# Nanobody substitutions on an SRPBCC-domain surface, worked through one variant at a time

The surface in question is a patch of strands and loops on an SRPBCC domain-containing protein from Chitinophagaceae. Strand residues Glu46, Pro47, Asn49, Phe54, Phe56, Arg73 and Thr74 run through it. Loop residues Ala37 to Ile39, Arg43, Tyr51 to Gly53, Asp75 and Asp83 surround them, and Glu31 and Phe121 come from helices. It is a mixed surface, with exposed aromatics beside both acidic and basic groups.

The binder is a nanobody. Its structures and the outcomes below are all computed: nothing here has been tested at the bench, so read every effect as a model's prediction.

Target: MIVKTIFQEVIFNKVKASTLFELYTDPIQHEAATGAAAIISGRLGEPFNLYNGFCFGENIDLKVNQLIIQSWRTDGWPEGFDDSVVVIKLIEQDENTLLYLTHANVPSALAASLHNGWHQFYWNKWKAYLQIKNSSGT

Starting nanobody: QVQLQESGGGLVQAGGSLRLSCAASAAISGSNGVGWYRQAPGKERAAAAAANSRGRTAAADSVKGRFTISRDNAKNTVYLQMNSLKPEDTAVYYCAANKGYRPGEVYWGQGTQVTVSS

Predicted starting complex, target first:
């Protein structure tokens, strides 16, 4: 069984780490930014179900505004593979926030699509959402 | 082309229970995620409870401990058991199933009204 690790570094200009942390862990903001229903919390051990059931797992560890660690898989996960692990680390850098994604233990057949999926379904959606929100004065 | 049809809604007094059913017109091939969503008057549709193909469930904080999602794949049916109902649970309840191909692509039911009176 072959697994890969996805690494991404994404900068969010003039965005606080708390803003990004809440976009992921607050179910109302998660849906507002992505357009898809979410069941998620900022509590350890809690199950999540994102993108109308496409992504699911549990919160493993959390440090408010700094770190999210989750067990993670999707619909159609290859037989015999364990859950992947998602690590999102947020570092404030002046007015900006740098997001580091480490998505480890990913079945190799899914690695390319999940790499692109993080940009398409999260980072790009977040940037568009935040641009609209900033235009209205918040 | 899967069609979802909810049933079991109605009027119930606070503290009561209802069981919603969602019948699928065919096996939900390529979809593993199912869920119940609700839209109260003047509000956005929000997730209430969801389950994956392995039976793992998640529930929104507002209904945790009161609502239980289950599914019977042999009958192509999804259920929502709603206990200890409150007036704020009044909403149209929708069943949804992930198509399983891409994030955010789902089949939606037509909705069933649940009204909880005090």
């Amino acid at each position: 069984m072959i697994v890969k690790t996805i690494f991404q570094e994404v900068i969010f200009n003039k965005v606080k780490a708390s803003t990004l942390f809440e976009l992921y862990t607050d179910p109302i903001q998660h849906e507002a930014a992505t357009g898809a229903a979410a069941i998620i919390s900022g509590r350890l051990g809690e199950p999540f179900n994102l993108y109308n059931g496409f992504c699911f797992g549990e919160n493993i560890d959390l440090k408010v505004n700094q770190l999210i660690i989750q067990s993670w898989r999707t619909d159609g996960w290859p037989e015999g593979f364990d859950d992947s692990v998602v690590v999102i680390k947020l570092i404030e850098q002046d007015e900006n926030t740098l997001l580091y994604l480490t998505h480890a233990n990913v079945p190799s057949a899914l690695a390319a699509s999940l790499h692109n999926g993080w940009h398409q379904f999260y980072w790009n959606k977040w940037k568009a959402y935040l641009q609209i929100k900033n235009s209205s004065g918040t | 082309q899967v069609q979802l049809q909810e049933s079991g809604g109605g009027l119930v007094q606070a503290g009561g229970s209802l069981r919603l059913s969602c019948a699928a017109s065919a096996a939900i091939s390529g979809s593993n995620g199912v869920g119940w969503y609700r839209q109260a008057p003047g509000k956005e549709r929000a997730a209430a409870a969801a389950a994956n193909s392995r039976g793992r469930t998640a529930a929104a904080d507002s209904v945790k401990g009161r609502f239980t999602i289950s599914r019977d794949n042999a009958k192509n049916t999804v259920y929502l058991q709603m206990n200890s109902l409150k007036p704020e649970d009044t909403a149209v309840y929708y069943c949804a199933a992930n198509k399983g191909y891409r994030p955010g692509e789902v089949y939606w039911g037509q909705g069933t009204q649940v009204t909880v009176s005090s």

Numbering runs sequentially along each chain. In the starting model, the binder's CDR2 lies over Ile39, Pro47, Asn49 and Phe56 of the target. In CDR3, Pro103 packs against the target's Tyr51, Phe54 and Phe121, while Asn98 hydrogen-bonds to its Asp75. Framework residues Asp61 and Lys64 form salt bridges with the target's Arg43 and Glu46. Each variant is compared with the baseline, meaning the best design up to that point.

## 1. Arg102→Lys

This variant changes Arg102 in CDR3 to Lys. It is predicted to bind about as well as the baseline, which stays as it was.

Arg102 sits at the edge of the interface, lightly touching the target's Phe54, Gln120 and Phe121. Lys102 keeps only the light touch on Phe54. The substitution preserves the positive charge and removes little contact, which probably explains the small effect.

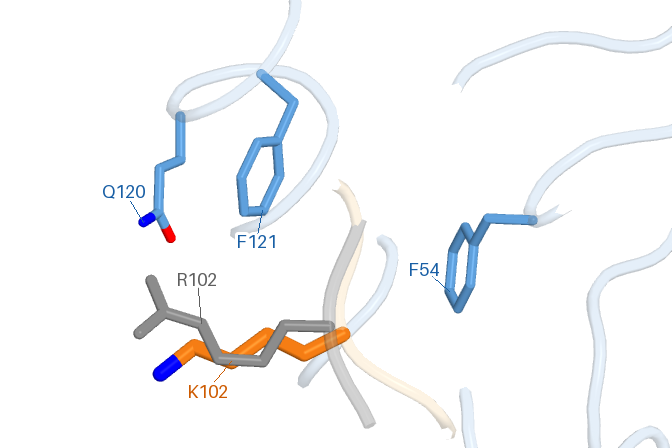
Arg102→Lys, with target residues Phe54, Gln120 and Phe121. Here and below, any dashes link polar atoms that lie close in one sampled model; a bond that most other predictions lack is treated as absent in the text.

## 2. Gly33→Arg

Here Gly33 in CDR1 becomes Arg. The variant is a far poorer predicted binder, and the baseline is kept.

In the baseline, the backbone of Gly33 hydrogen-bonds to the target's Asp75. With Arg33 the model no longer places the binder with confidence, so the new contacts can't be read. A likely reason is size: glycine has no side chain, and arginine brings a long one into a close-fitting spot.

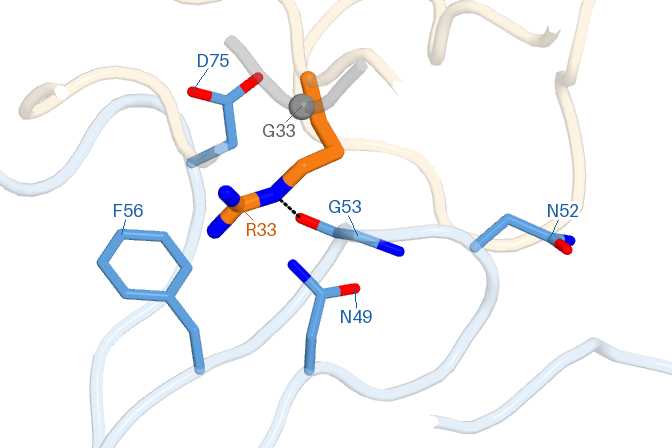
Gly33→Arg, with target residues Asn49, Asn52, Gly53, Phe56 and Asp75.

## 3. Ala58→Val, Ala59→Gln and Pro103→Ser

Two neighboring CDR2 residues and one CDR3 residue change together. The variant comes out behind in the prediction and is not carried forward.

Val58 still packs on the target's Ile39 and Pro47, and Gln59 grazes Ile39 just as Ala59 does. The clearer change is at position 103. Pro103 packs on Tyr51, Phe54 and Phe121, whereas the smaller, polar Ser103 only brushes Phe54. Asn98 also loses its hydrogen bond to Asp75, though it now packs there, and the binder's Arg56 gains packing on Pro47. The lost contact at 103 may matter, but this trial can't separate the three substitutions.

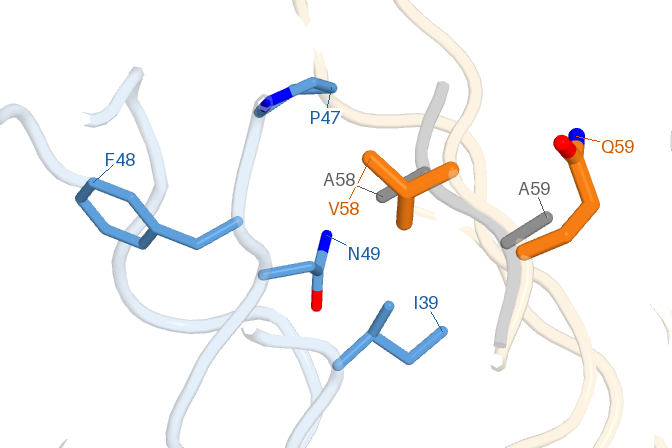
Ala58→Val and Ala59→Gln, with target residues Ile39, Pro47, Phe48 and Asn49.

## 4. Ala58→Thr

This is a single substitution in CDR2, at a position that also changed in the previous variant. It is a poorer predicted binder, so Ala58 stays.

Counting contacts would suggest the opposite. Thr58 keeps Ile39 and Pro47 and adds Phe48 and Asn49, while the binder's Arg54 gains packing on Phe56. The contacts therefore don't explain the result. One possibility is that even a slightly larger side chain is crowded here.

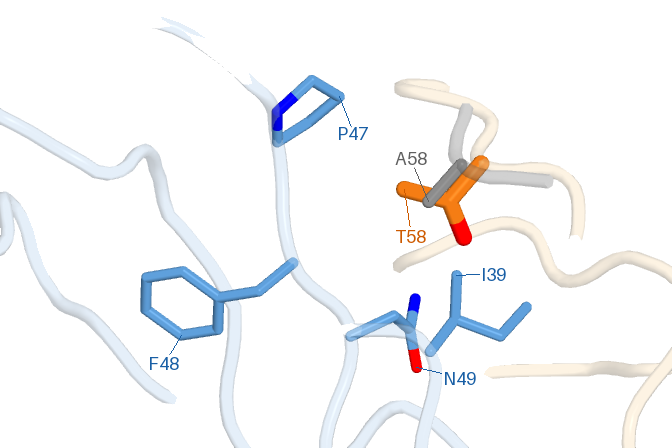
Ala58→Thr, with target residues Ile39, Pro47, Phe48 and Asn49.

## 5. Gly33→Glu

Gly33 changes again, this time to an acidic residue. The prediction is far poorer than for the baseline, which is unchanged.

Again the binder has no reliably modelled placement, so the backbone hydrogen bond from position 33 to Asp75 can't be counted on. Glu carries the opposite charge to Arg, yet both fail badly in the prediction. That points to bulk, more than the sign of the charge, as the likely problem.

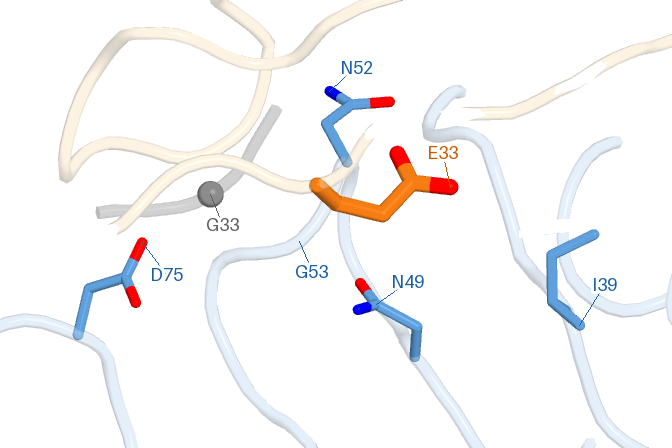
Gly33→Glu, with target residues Ile39, Asn49, Asn52, Gly53 and Asp75.

## 6. Arg56→Ser

Arg56 in CDR2 is shortened to Ser. This variant is a better predicted binder, and Ser56 joins the baseline.

The result is surprising on paper, because Arg56 forms a salt bridge with the target's Glu58 and packs on it, while Ser56 makes no steady contact at all. The one visible gain is Arg54 of the binder packing on Phe56. That same gain appeared in the poorer Thr58 variant, so it is not a sufficient explanation. The safer reading is that this salt bridge contributes little in the model.

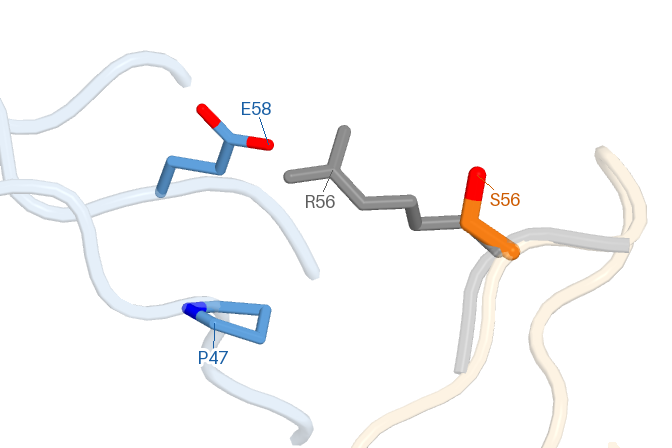
Arg56→Ser, with target residues Pro47 and Glu58.

## 7. Gly104→Ser

Gly104, in CDR3, gains a small polar side chain. The prediction is essentially level with the baseline, which does not change.

Gly104 lightly touches the target's Tyr51 and Asn52; Ser104 lightly touches Tyr51 and Phe121. Asn98 loses its hydrogen bond to Asp75 without a clear penalty overall. Serine is small, which may be why it is tolerated.

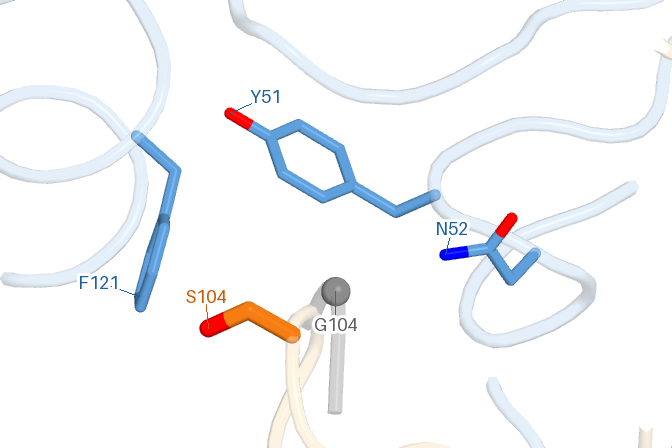
Gly104→Ser, with target residues Tyr51, Asn52 and Phe121.

## 8. Gly100→Pro

This CDR3 substitution swaps the most flexible residue for the most rigid. It comes out ahead in the prediction, so the baseline now carries Ser56 and Pro100.

Pro100 itself makes no steady contact, whereas Gly100 grazed Phe54 and Asp75. The gains are nearby: Asn98 hydrogen-bonds to the backbone of the target's Gly53, and the backbone of Gly104 hydrogen-bonds to Asn52 and to the backbone of Tyr51. Pro103 loses its packing on Tyr51. Proline restricts the backbone, so it may help hold the loop in a shape that favors these bonds.

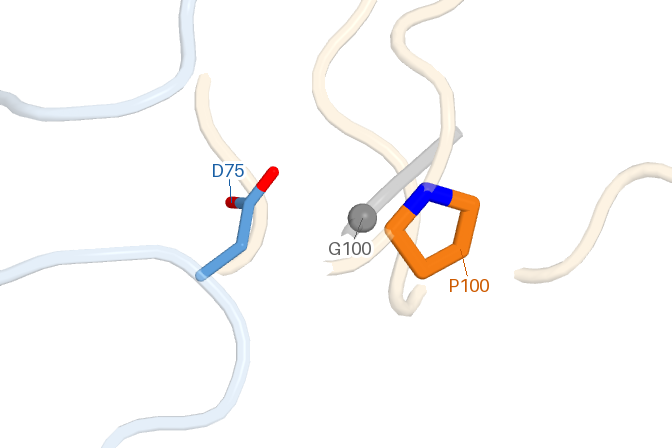
Gly100→Pro, with target residue Asp75.

## 9. Val106→Ala

Val106, late in CDR3, is trimmed to Ala. The variant is a poorer predicted binder, and Val106 is retained.

Val106 packs on the target's Asn52; Ala106 makes no steady contact. The smaller side chain probably no longer reaches well enough in this version of the loop.

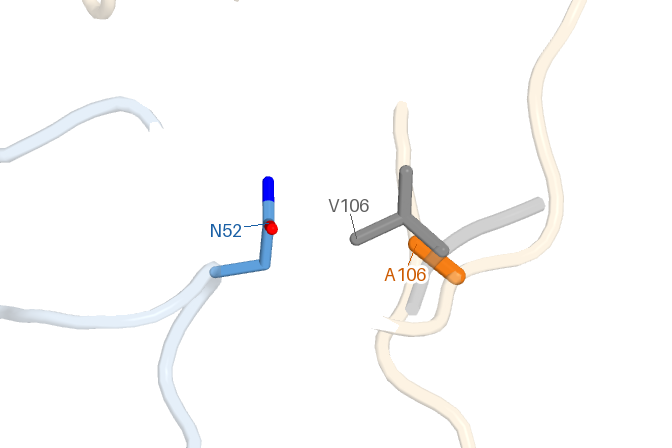
Val106→Ala, with target residue Asn52.

## 10. Gly33→Lys

Position 33 now receives a flexible, positively charged side chain. The variant is predicted to be far poorer, and Gly33 remains.

In this baseline Gly33 only lightly touches Asp75. A lysine could in principle pair with that acidic residue, but the model gives no dependable placement of the binder. With Arg, Glu and Lys all faring very badly, size remains the simplest inference.

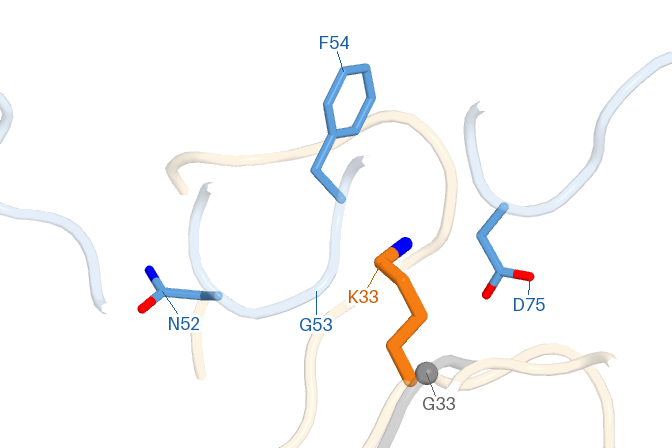
Gly33→Lys, with target residues Asn52, Gly53, Phe54 and Asp75.

## 11. Asn52→Arg

The binder's own Asn52, in CDR2, becomes Arg. It falls far behind the baseline in the prediction and is dropped.

Arg52 still packs on the target's Phe56, as Asn52 did. Its neighbors suffer, however: Ser53 loses its hydrogen bond to Asp75, and Arg54 loses its packing on Phe56. The larger, charged side chain probably disturbs the CDR2 contacts around it.

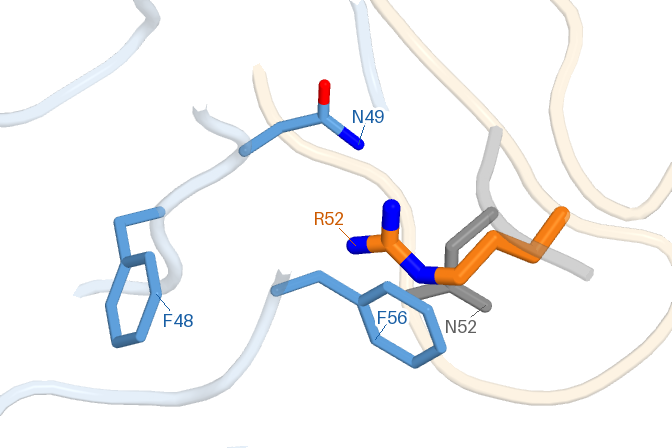
Asn52→Arg, with target residues Phe48, Asn49 and Phe56.

## 12. Ala50→Thr

Ala50, in CDR2, is replaced by a slightly larger, polar residue. The variant is a far poorer predicted binder, so Ala50 stays.

Thr50 keeps the packing on the target's Asn49, adds a hydrogen bond to it and also packs on Ile39. These extra contacts don't explain the drop. Crowding at a tight position is a plausible reason, but only an inference.

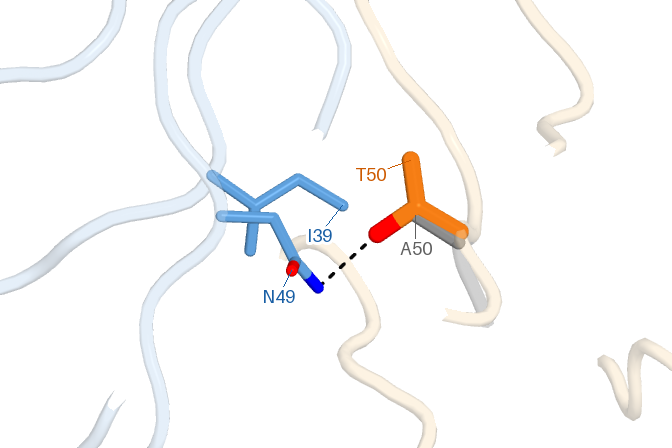
Ala50→Thr, with target residues Ile39 and Asn49.

## 13. Ser53→Thr, Tyr101→Gly and Val106→Ala

One CDR2 and two CDR3 substitutions arrive together. The combination is a better predicted binder, and all three join Ser56 and Pro100 in the baseline.

Ser53 hydrogen-bonds to the target's Asp75; Thr53 packs on it instead. Tyr101 packs on Gly76, while the backbone of Gly101 hydrogen-bonds to Asp75. Ala106 now packs on Asn52, which it failed to do in the earlier single variant. Tyr37 and Asn98 also gain hydrogen bonds at Asn52, Asn98 to its backbone, while Gly104 loses one there. The loop may settle differently without the bulky Tyr101, but the gain can't be assigned to any one substitution.

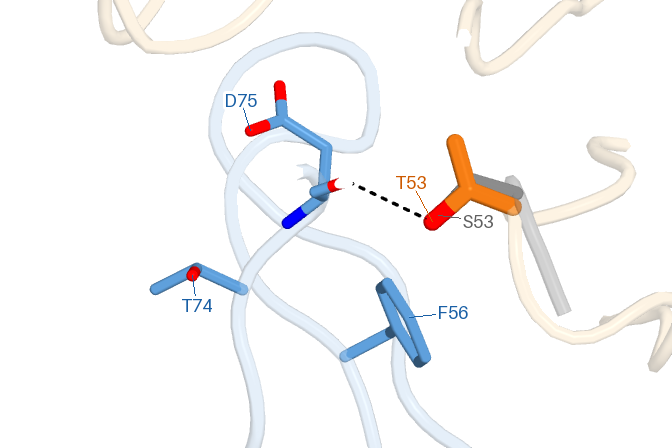
Ser53→Thr, with target residues Phe56, Thr74 and Asp75.

## 14. Thr53→Gly

The newly acquired Thr53 loses its side chain. The variant comes out behind in the prediction, and Thr53 is kept.

Thr53 packs on Asp75, and Gly53 of the binder makes no steady contact. Arg54 also stops packing on Phe56, and Asn98 loses its hydrogen bond to the backbone of the target's Asn52. The missing side chain is a likely cause.

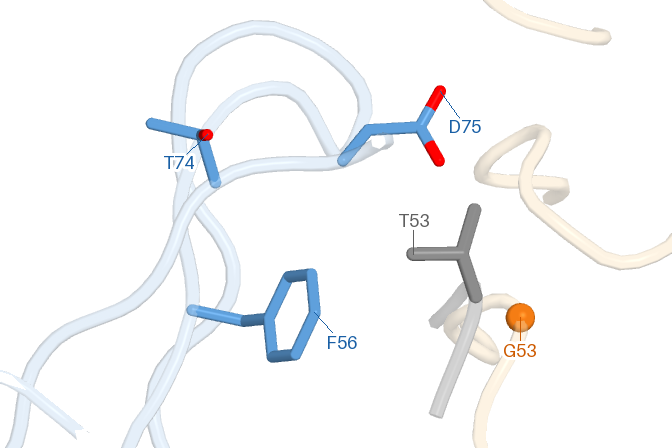
Thr53→Gly, with target residues Phe56, Thr74 and Asp75.

## 15. Arg54→Asn, Pro103→Lys and Gly104→Gln

This variant changes one CDR2 residue and two adjacent CDR3 residues. It is a far poorer predicted binder, and the baseline holds.

Arg54 forms a salt bridge with the target's Asp83 and packs on Phe56 and Arg73, despite the like charge of Arg73. Asn54 keeps only Phe56. Lys103 loses Pro103's packing on Tyr51, while Gln104 packs on Tyr51 and Phe121 but gives up the backbone pairing with Tyr51. Losing the salt bridge is a plausible contributor, though the three effects can't be separated.

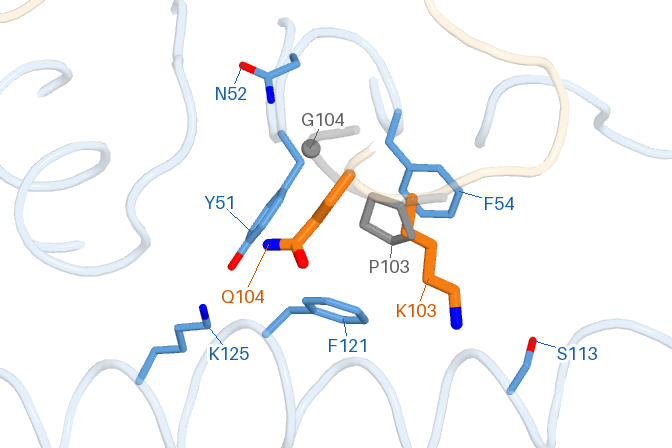
Pro103→Lys and Gly104→Gln, with target residues Tyr51, Asn52, Phe54, Ser113, Phe121 and Lys125.

## 16. Ala50→Leu

Ala50 is tested with a larger, greasy side chain. The prediction is again far poorer, and Ala50 stays.

Leu50 packs on both Ile39 and Asn49, but Asn98 and Ala106 lose their packing on the target's Asn52, and Gly104 loses its backbone pairing with Tyr51. Polar Thr and nonpolar Leu both do badly here, so size looks like the common fault.

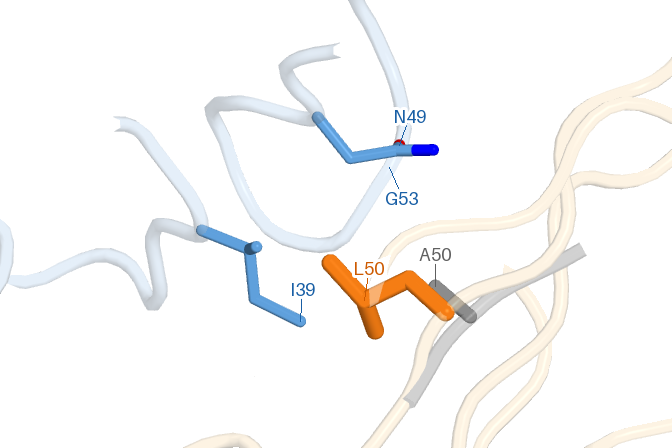
Ala50→Leu, with target residues Ile39, Asn49 and Gly53.

## 17. Thr57→Val, Pro103→Asn and Gly104→Ser

One CDR2 and two CDR3 residues change at once. The variant lands far behind the baseline in the prediction and is not adopted.

Val57 touches Pro47 as lightly as Thr57 does. Asn103 keeps Phe54 and Phe121 but loses Tyr51. Ser104 packs on Tyr51 in place of the backbone pairing, and hydrogen bonds from Asn98 and Gly101 disappear. Ser104 alone was neutral on an earlier baseline, so polar Asn103 is a reasonable suspect, but not an isolated one.

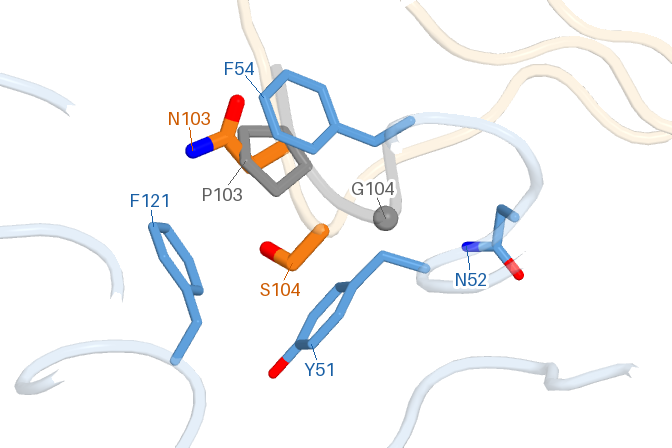
Pro103→Asn and Gly104→Ser, with target residues Tyr51, Asn52, Phe54 and Phe121.

## The best design and what this target wants

The best design is the baseline from variant 13, carrying Thr53, Ser56, Pro100, Gly101 and Ala106. It is a far better predicted binder than the starting nanobody.

Final nanobody: QVQLQESGGGLVQAGGSLRLSCAASAAISGSNGVGWYRQAPGKERAAAAAANTRGSTAAADSVKGRFTISRDNAKNTVYLQMNSLKPEDTAVYYCAANKPGRPGEAYWGQGTQVTVSS

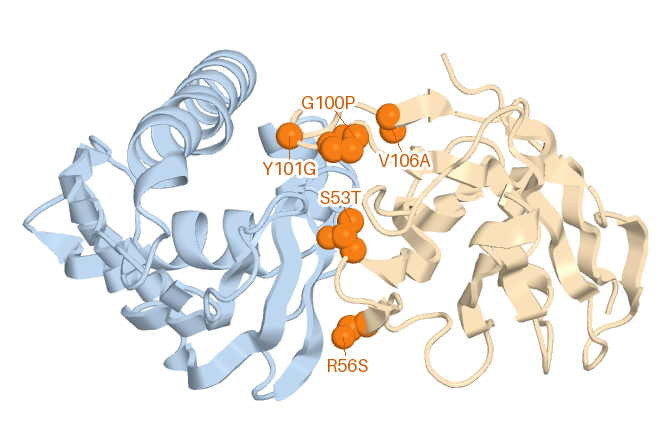
The whole final complex, target pale blue and binder pale orange, with side chains that differ from the start as orange spheres.

The predictions favor small residues where the binder sits close. Keep Gly at 33 and Ala at 50, since every larger side chain tried there is far poorer. Ala58 also looks best left alone: Thr is poorer by itself, and Val is poorer in a combination.

Around the target's Asp75, they favor Thr53, with Asn98 and the backbone of Gly101 supplying hydrogen bonds. For the aromatic patch of Tyr51, Phe54 and Phe121, they favor a compact, nonpolar Pro103. Ser, Lys and Asn there all appear in poorer variants, though always alongside other changes. Arg54 is worth keeping for Asp83 and Phe56, with the same caution.

Loop shape seems to matter as well. Pro100 helps without touching the target steadily, and Ala106 is poorer alone yet part of a better combination, so its value depends on its surroundings. Avoid a bulky charge at the binder's position 52, and don't assume that every salt bridge pays: losing the one from Arg56 to Glu58 is predicted to help. More contacts are not automatically better either, as Thr50 and Thr58 both show.